Designing a nanobody against ribosomal silencing factor RsfS

The target is RsfS from Bacillota, a protein that binds the large ribosomal subunit and keeps it from joining the small one.

Target sequence: MTQVHNNLPEWVAEAASDKKARDIVIMDMQGISMVTDYFVICSANSTTQVQAIAEHMEEKMRERGIKTYHREGYREARWILIDFGTCIAHIFVEEDRRFYNLERLWNDAAQRVYEA

The starting design is a 125-residue nanobody: QVQLQESGGGLVQAGGSLRLSCAASGRTFIINGMGWFRQAPGKEREFVATIKWSSGTTYYTDSVKGRFTISRDNAKNTVYLQMNSLKPDDTAVYYCAAQLEKNAPPPFKLYYQYWGQGTQVTVSS

In silico complex, binder last:
């Protein structure tokens, strides 16, 4: 039921795109993950850019009244997790994205590339 | 439904070693990974290491690679953290934690549903 879904993954992905995140992927985790309905996965070339993407996501979601429930990994910024409730953002430096490869580990989830 | 009990903490000189243990009890068959986090005073609890229960695959935070080794004993439902070449910066309360999801990301507290009470490790200079 697409009308039941709000646009949260799209808004998170748009915020990532605003800060030039690479390879933005939305994964439908419904019925698959115990903790959320969607992942938004993206990467950047530096820990500074990873932090900037994370901050921008939080700012844009706050403007929409969407609470950040949890944020982890911000200080090292090689892999930041932001929990927006029904959507979790994963923001990586590129090396760590390839190493952990969430897209492959969760390959039974429907996935699509976000294009602005 | 799962209880975790740490042991093996203590005071050690820099350069020394300690071995932490974490025994799981209760409905242990639901566990798919176990690991360690640590929390220094005034700091956020941070990831140290995780081992996946079935595969034995291990993950470590960068600051402990080459010094710490996580291992498991499936018969005892126990994980161990062998800590070598300890530094004062390793001083913290060490918490054992368990993951229920098979593919759960290793470094994030969000993906650990059960936690121990913690054991203090103090490394003197």
């Amino acid at each position: 039921m697409t009308q039941v879904h709000n646009n949260l993954p799209e808004w998170v992905a748009e915020a990532a795109s605003d800060k030039k995140a690479r390879d933005i992927v939305i994964m439908d985790m419904q019925g698959i993950s115990m903790v959320t309905d969607y992942f938004v996965i993206c990467s950047a070339n530096s820990t500074t850019q990873v932090q900037a993407i994370a901050e921008h996501m939080e700012e844009k979601m706050r403007e929409r009244g969407i609470k950040t429930y949890h944020r982890e990994g911000y200080r090292e910024a090689r892999w930041i997790l932001i929990d927006f409730g029904t959507c979790i953002a994963h923001i990586f430096v590129e090396e760590d994205r390839r190493f952990y490869n969430l897209e492959r580990l969760w390959n039974d989830a429907a996935q699509r590339v976000y294009e602005a | 439904q799962v209880q975790l009990q740490e042991s093996g903490g203590g005071l050690v000189q820099a350069g020394g070693s300690l071995r932490l243990s974490c025994a799981a009890s209760g409905r242990t068959f639901i566990i798919n990974g176990m690991g360690w986090f640590r929390q220094a005073p005034g700091k956020e609890r941070e990831f140290v290491a995780t081992i996946k229960w079935s595969s034995g695959t291990t993950y470590y935070t960068d600051s402990v690679k080459g010094r710490f080794t996580i291992s498991r004993d499936n018969a005892k439902n126990t994980v161990y953290l062998q800590m070598n070449s300890l530094k004062p910066d390793d001083t913290a309360v060490y918490y054992c934690a368990a993951q229920l999801e098979k593919n759960a990301p290793p470094p994030f507290k969000l993906y650990y549903q059960y936690w121990g009470q913690g054991t203090q490790v103090t490394v003197s200079s």

Residues are numbered sequentially along each chain, without an antibody numbering scheme. Every structure and outcome here is computed by a model, and none has been confirmed by experiment.

The nanobody meets the target mostly through CDR3. Its Leu100 and Glu101 lie against the target's loop residue Met34, and its Asn103 reaches the target's Leu105 and Trp106. Further along, binder residues Pro105 to Tyr111 spread over the target's strand residues Glu72, Trp79 and Leu81, along with Val35 in a loop and Tyr100 in a helix. From CDR2, the binder's Tyr59 meets the target's Phe99 and Tyr100, while its framework Glu46 sits near the target's like-charged Glu76.

Each candidate makes one substitution in the running best, which at first is the starting design.

1. If the E101I variant were made, would it be predicted to lose grip on the target? Result: Yes, its predicted grip loosens greatly. The binder's Glu101, in CDR3, rests against the target's Met34 and hydrogen-bonds to its backbone. With isoleucine, the model cannot place the binder reliably, so there are no new contacts to read. A branched hydrocarbon side chain cannot hydrogen-bond, which may be why it fails to replace glutamate at this loop. The starting design remains the running best.

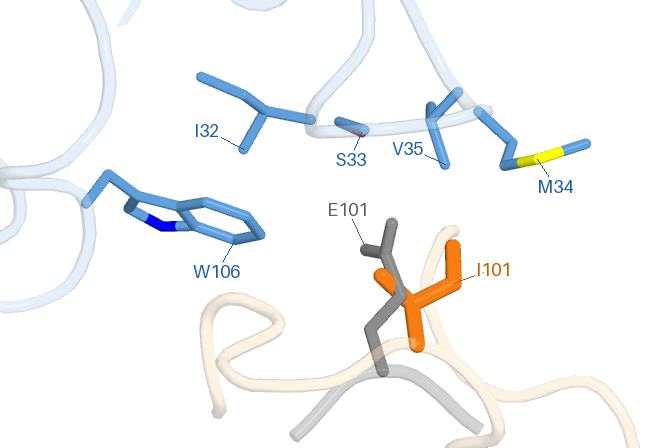
The E101I site, with the old side chain in gray, the new one in orange, and target residues Ile32, Ser33, Met34, Val35 and Trp106 in blue. Only one of the repeated predictions is pictured each time, with dashes for its possible hydrogen bonds; the discussion ignores those that don't recur across predictions.

2. Is the predicted effect of P107L on affinity enhancing, neutral or detrimental? Result: Neutral. The binder's Pro107, in CDR3, lies against the target's Trp79. Leucine keeps that contact and also reaches the target's Tyr100, while the binder's Tyr111 gains a hydrogen bond to the target's His90. A hydrophobic side chain is a reasonable match for these aromatic neighbors, yet the added contacts bring no clear benefit. Proline stays.

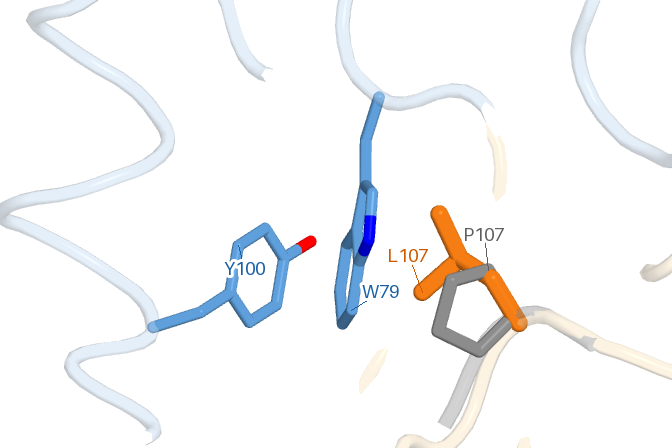
P107L beside the target's Trp79 and Tyr100.

3. If we introduce K109Y, should we expect the binder to improve? Result: No, expect a decline. The binder's Lys109, in CDR3, forms a salt bridge with the target's strand residue Glu72 and also hydrogen-bonds to it through the binder's backbone. Tyrosine preserves the backbone bond, still touches Glu72, and adds a hydrogen bond to the target's His70. It carries no charge, however, and the lost salt bridge probably outweighs the gain. Lysine is retained.

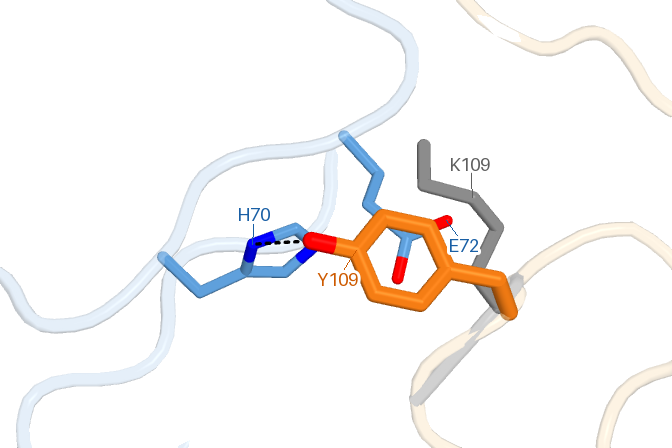
K109Y with the target's His70 and Glu72.

4. Would P107I loosen the binder's modelled grip? Result: No, the modelled grip tightens. Where proline touches the target's Trp79, isoleucine touches both Trp79 and Tyr100. Elsewhere, the binder's Glu101 gains contact with the target's Trp106, its Pro105 with the target's Leu102, and its Tyr111 hydrogen-bonds to the target's His90.

Leucine reaches the same aromatic residues and brings the same hydrogen bond without helping, so those features alone cannot explain the gain. Isoleucine branches closer to the backbone, which may seat the loop a little differently. P107I is carried forward in the new running best.

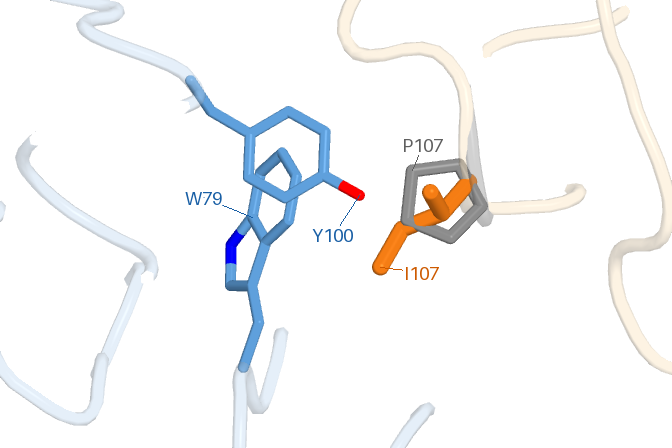
P107I beside the target's Trp79 and Tyr100.

5. How should we classify N103S for predicted affinity: enhancing, neutral or detrimental? Result: Detrimental. The binder's Asn103, in CDR3, hydrogen-bonds to the backbone of the target's Leu105, bonds through its own backbone to Trp106, and nestles against both. The smaller serine keeps all of this, so the local contacts do not explain the decline. One possible contributor is that the binder's nearby Glu101 loses a hydrogen bond it makes to the target's Ser33 in the running best. Asparagine stays.

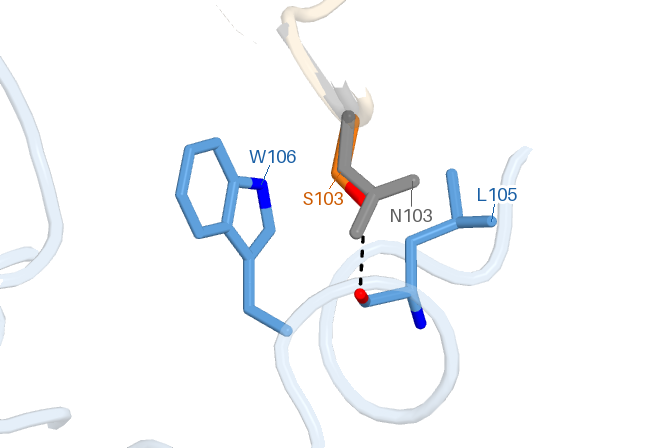
N103S next to the target's Leu105 and Trp106.

6. Should we expect Y111H to make a better binder? Result: No, expect a steep decline. The binder's Tyr111, in CDR3, sits against the target's Val35, Phe39, Leu81 and His90, and hydrogen-bonds to His90. Histidine only grazes Val35, Phe39 and Leu81 and loses the link to His90. Its ring is smaller and more polar, which likely makes it a poor filler for this mostly hydrophobic patch. The running best is unchanged.

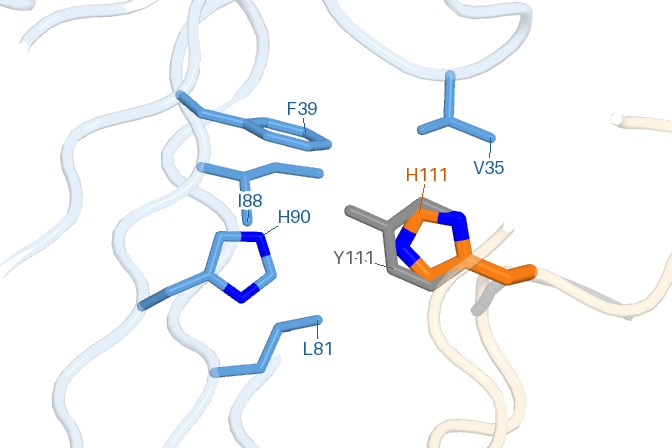
Y111H among the target's Val35, Phe39, Leu81, Ile88 and His90.

7. If the E101D variant were made, would its computed hold on the target weaken? Result: Yes, the computed hold weakens sharply. In the running best, the binder's Glu101 touches the target's Ser33, Met34 and Trp106, hydrogen-bonding to Ser33 and to the Met34 backbone. Aspartate has the same charge but is one carbon shorter, and it keeps only the interactions with Met34.

The surrounding interface shifts too. The binder's Asn103 trades contact with the target's Leu105 for Ile32, its Pro105 trades Leu102 for Trp106, its Pro106 leaves Tyr100, and its Lys65 meets Phe99. Taken with E101I, this suggests that the position needs both glutamate's polar tip and its reach. Glutamate is kept.

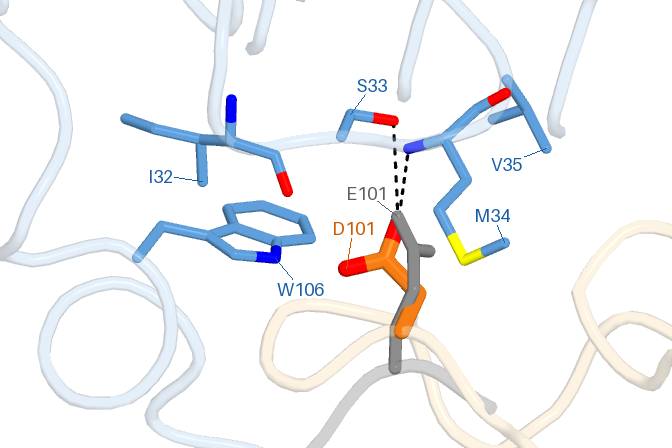
E101D near the target's Ile32, Ser33, Met34, Val35 and Trp106.

8. Does the model class L100D as enhancing, neutral or detrimental to affinity? Result: Detrimental. The binder's Leu100, in CDR3, leans on the target's Met34, whereas aspartate finds no lasting partner on the target. The binder's Pro105 also loses the target's Leu102, and its Tyr111 loses both contact and hydrogen bond with His90. A short, charged side chain is probably a poor companion for a greasy methionine. Leucine remains.

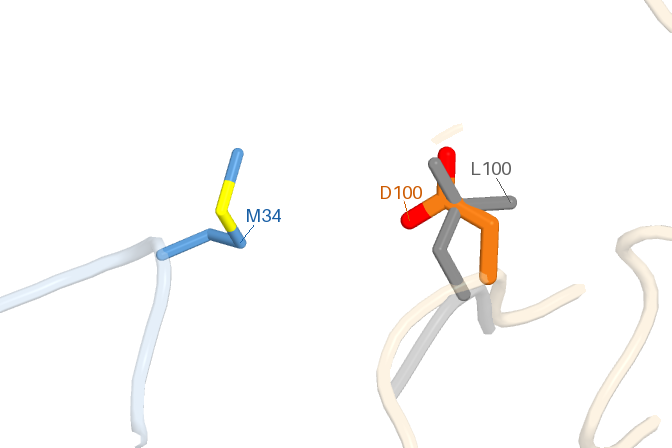
L100D beside the target's Met34.

9. If we introduce F108Y, is an improvement expected? Result: No, a large decline is expected. The binder's Phe108, in CDR3, lies against the target's strand residues Glu72, Trp79, Leu81 and His90. Tyrosine adds only a hydroxyl, yet the model no longer settles on a trustworthy complex. The ring may fit too snugly to leave room for that group, or the hydroxyl may be buried without a partner, though there is no reliable structure to check either idea. Phenylalanine stays.

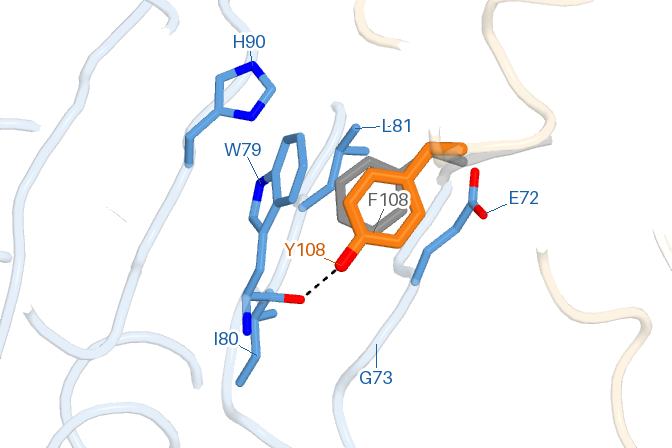
F108Y with the target's Glu72, Gly73, Trp79, Ile80, Leu81 and His90.

10. Would the Y111L variant be predicted to lose grip? Result: Yes, its predicted grip loosens a great deal. Tyrosine's ring spans the target's Val35, Phe39, Leu81 and His90, and with leucine in its place the binder's position becomes uncertain. Leucine is hydrophobic, but it is smaller and lacks a flat face. Together with the histidine result, this suggests that the patch needs a broad, largely nonpolar ring. The substitution is dropped.

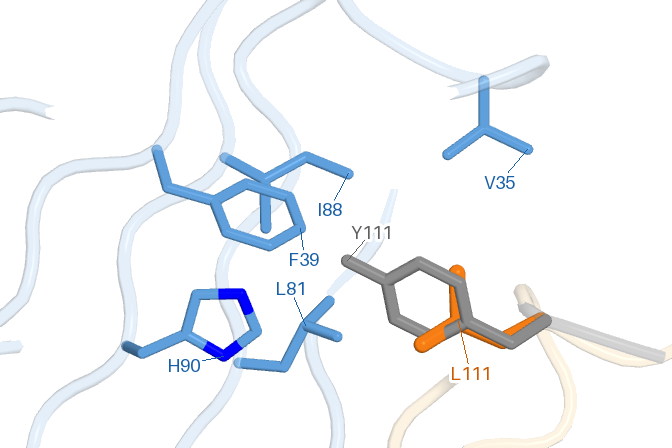
Y111L among the target's Val35, Phe39, Leu81, Ile88 and His90.

11. Is Y111F enhancing, neutral or detrimental for computed affinity? Result: Enhancing. Phenylalanine keeps tyrosine's contacts with the target's Val35, Phe39 and Leu81 while giving up His90, hydrogen bond included. The binder's neighboring Leu110 gains contact with Val35, and its Pro105 loses the target's Leu102.

The hydrogen bond to His90 is thus dispensable. Across the variants at this position, the likeliest reading is that the six-membered aromatic ring does the work, and that it suits the hydrophobic patch better without a hydroxyl. Y111F joins P107I in the running best.

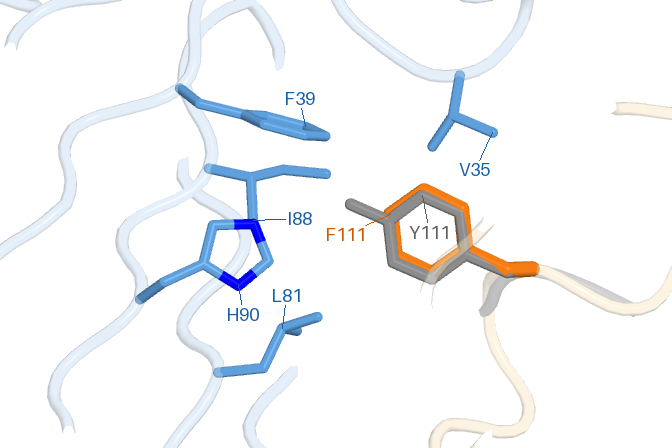
Y111F among the target's Val35, Phe39, Leu81, Ile88 and His90.

12. With F108T, should we expect the binder to improve? Result: No, expect a severe decline. In the running best, the binder's Phe108 covers the target's Glu72, Trp79 and Leu81. Threonine is small and polar and offers little surface to replace the ring, and the model finds no dependable arrangement for the complex. Since tyrosine also fares badly, this site appears to need both the size and the nonpolar character of phenylalanine. The running best stands.

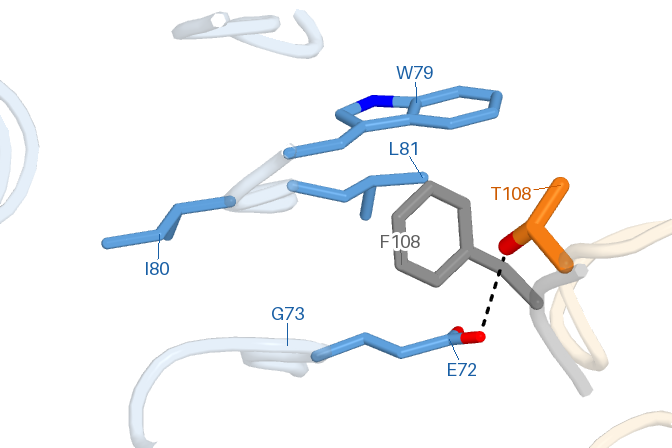
F108T with the target's Glu72, Gly73, Trp79, Ile80 and Leu81.

13. If the K52R variant were made, would its modelled grip slacken? Result: No, the modelled grip tightens. The binder's Lys52, in CDR2, has no consistent contact with the target. Arginine keeps the positive charge and reaches a little farther, just brushing the target's helix residue Leu105. Meanwhile, the binder's Asn103 loses its close packing with the target's Trp106. These small shifts do not readily account for the improvement. K52R is carried forward alongside P107I and Y111F.

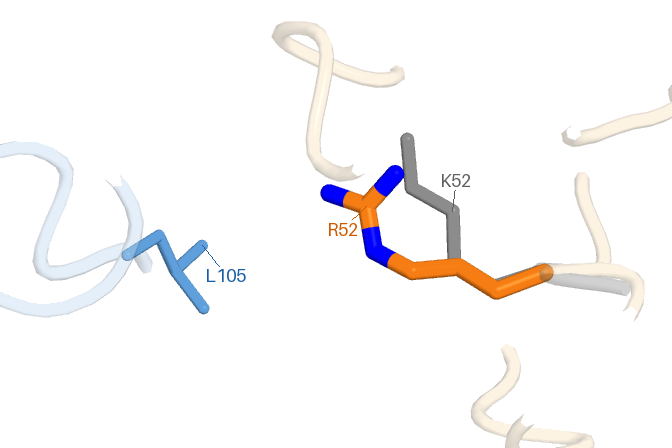
K52R near the target's Leu105.

14. Would we call K102D enhancing, neutral or detrimental for predicted affinity? Result: Neutral. The binder's Lys102, in CDR3, has only glancing contact with the target's Trp106, and the same is true of aspartate. Reversing the charge probably matters little because this side chain is hardly engaged, in contrast to its neighbor Glu101. With nothing gained, lysine stays.

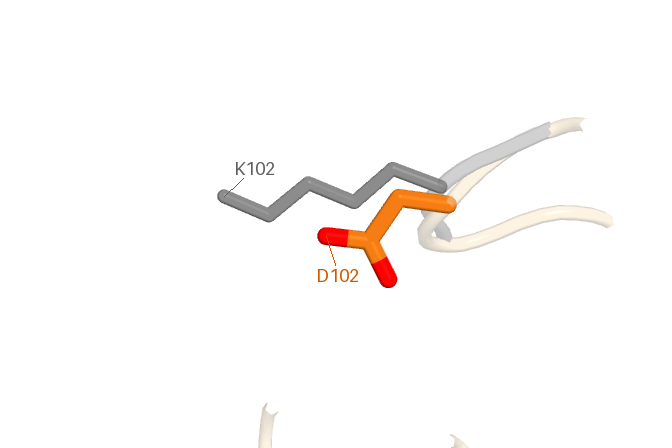
The K102D site, with no target residue close enough to be drawn.

15. If we introduce Y59F, should we expect better binding? Result: No, expect no meaningful change. The binder's Tyr59, in CDR2, rests against the target's helix residues Phe99 and Tyr100, and phenylalanine does the same. The binder's Asn103 loses its hydrogen bond to the backbone of the target's Leu105, at no evident overall cost. The ring seems to supply the contact here, with the hydroxyl adding little. Tyrosine is retained.

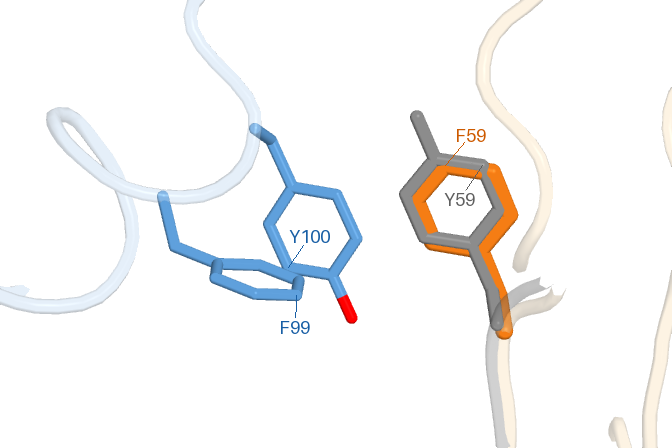
Y59F against the target's Phe99 and Tyr100.

The best design overall is K52R+P107I+Y111F. It is predicted to bind far better than the starting design, and its interface is modelled with confidence.

Final sequence: QVQLQESGGGLVQAGGSLRLSCAASGRTFIINGMGWFRQAPGKEREFVATIRWSSGTTYYTDSVKGRFTISRDNAKNTVYLQMNSLKPDDTAVYYCAAQLEKNAPPIFKLFYQYWGQGTQVTVSS

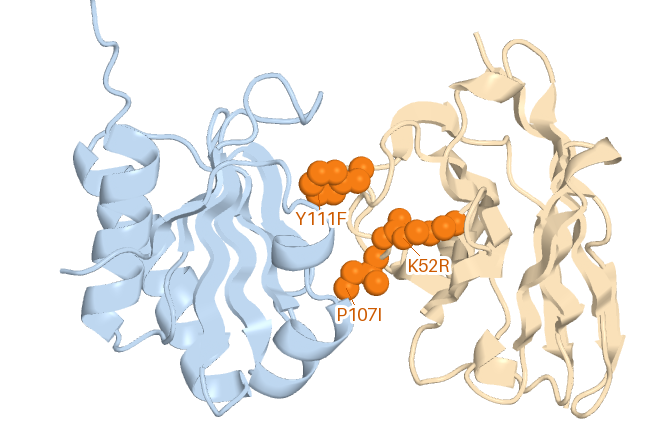
The whole final complex, with the target in pale blue, the binder in pale orange, and the side chains that differ from the start as orange spheres.

What this target wants, according to the predictions, is a CDR3 that lays nonpolar side chains across its strands and holds the nearby loops with well-placed polar groups. The predictions favor phenylalanine at binder position 108, against the target's Trp79 and Leu81, and again at 111, against Val35, Phe39 and Leu81. They favor isoleucine over proline or leucine at 107, beside the target's Trp79 and Tyr100, and leucine over aspartate at 100, beside Met34.

Among the binder's polar residues, the predictions favor Glu101 for reaching the target's Ser33 and Met34 backbone, Asn103 beside Leu105 and Trp106, and Lys109 for its salt bridge to Glu72. Arginine is preferred to lysine at binder position 52, for unclear reasons. There is more freedom at 102, which tolerates either charge, and at 59, where tyrosine and phenylalanine serve about equally.

The predictions argue most strongly against shrinking the binder's rings at 108 and 111, adding a hydroxyl at 108, and making 101 shorter or nonpolar. They also caution against judging a substitution by the contacts it adds: a new hydrogen bond does not rescue tyrosine at 109, and the design improves at 111 while giving one up.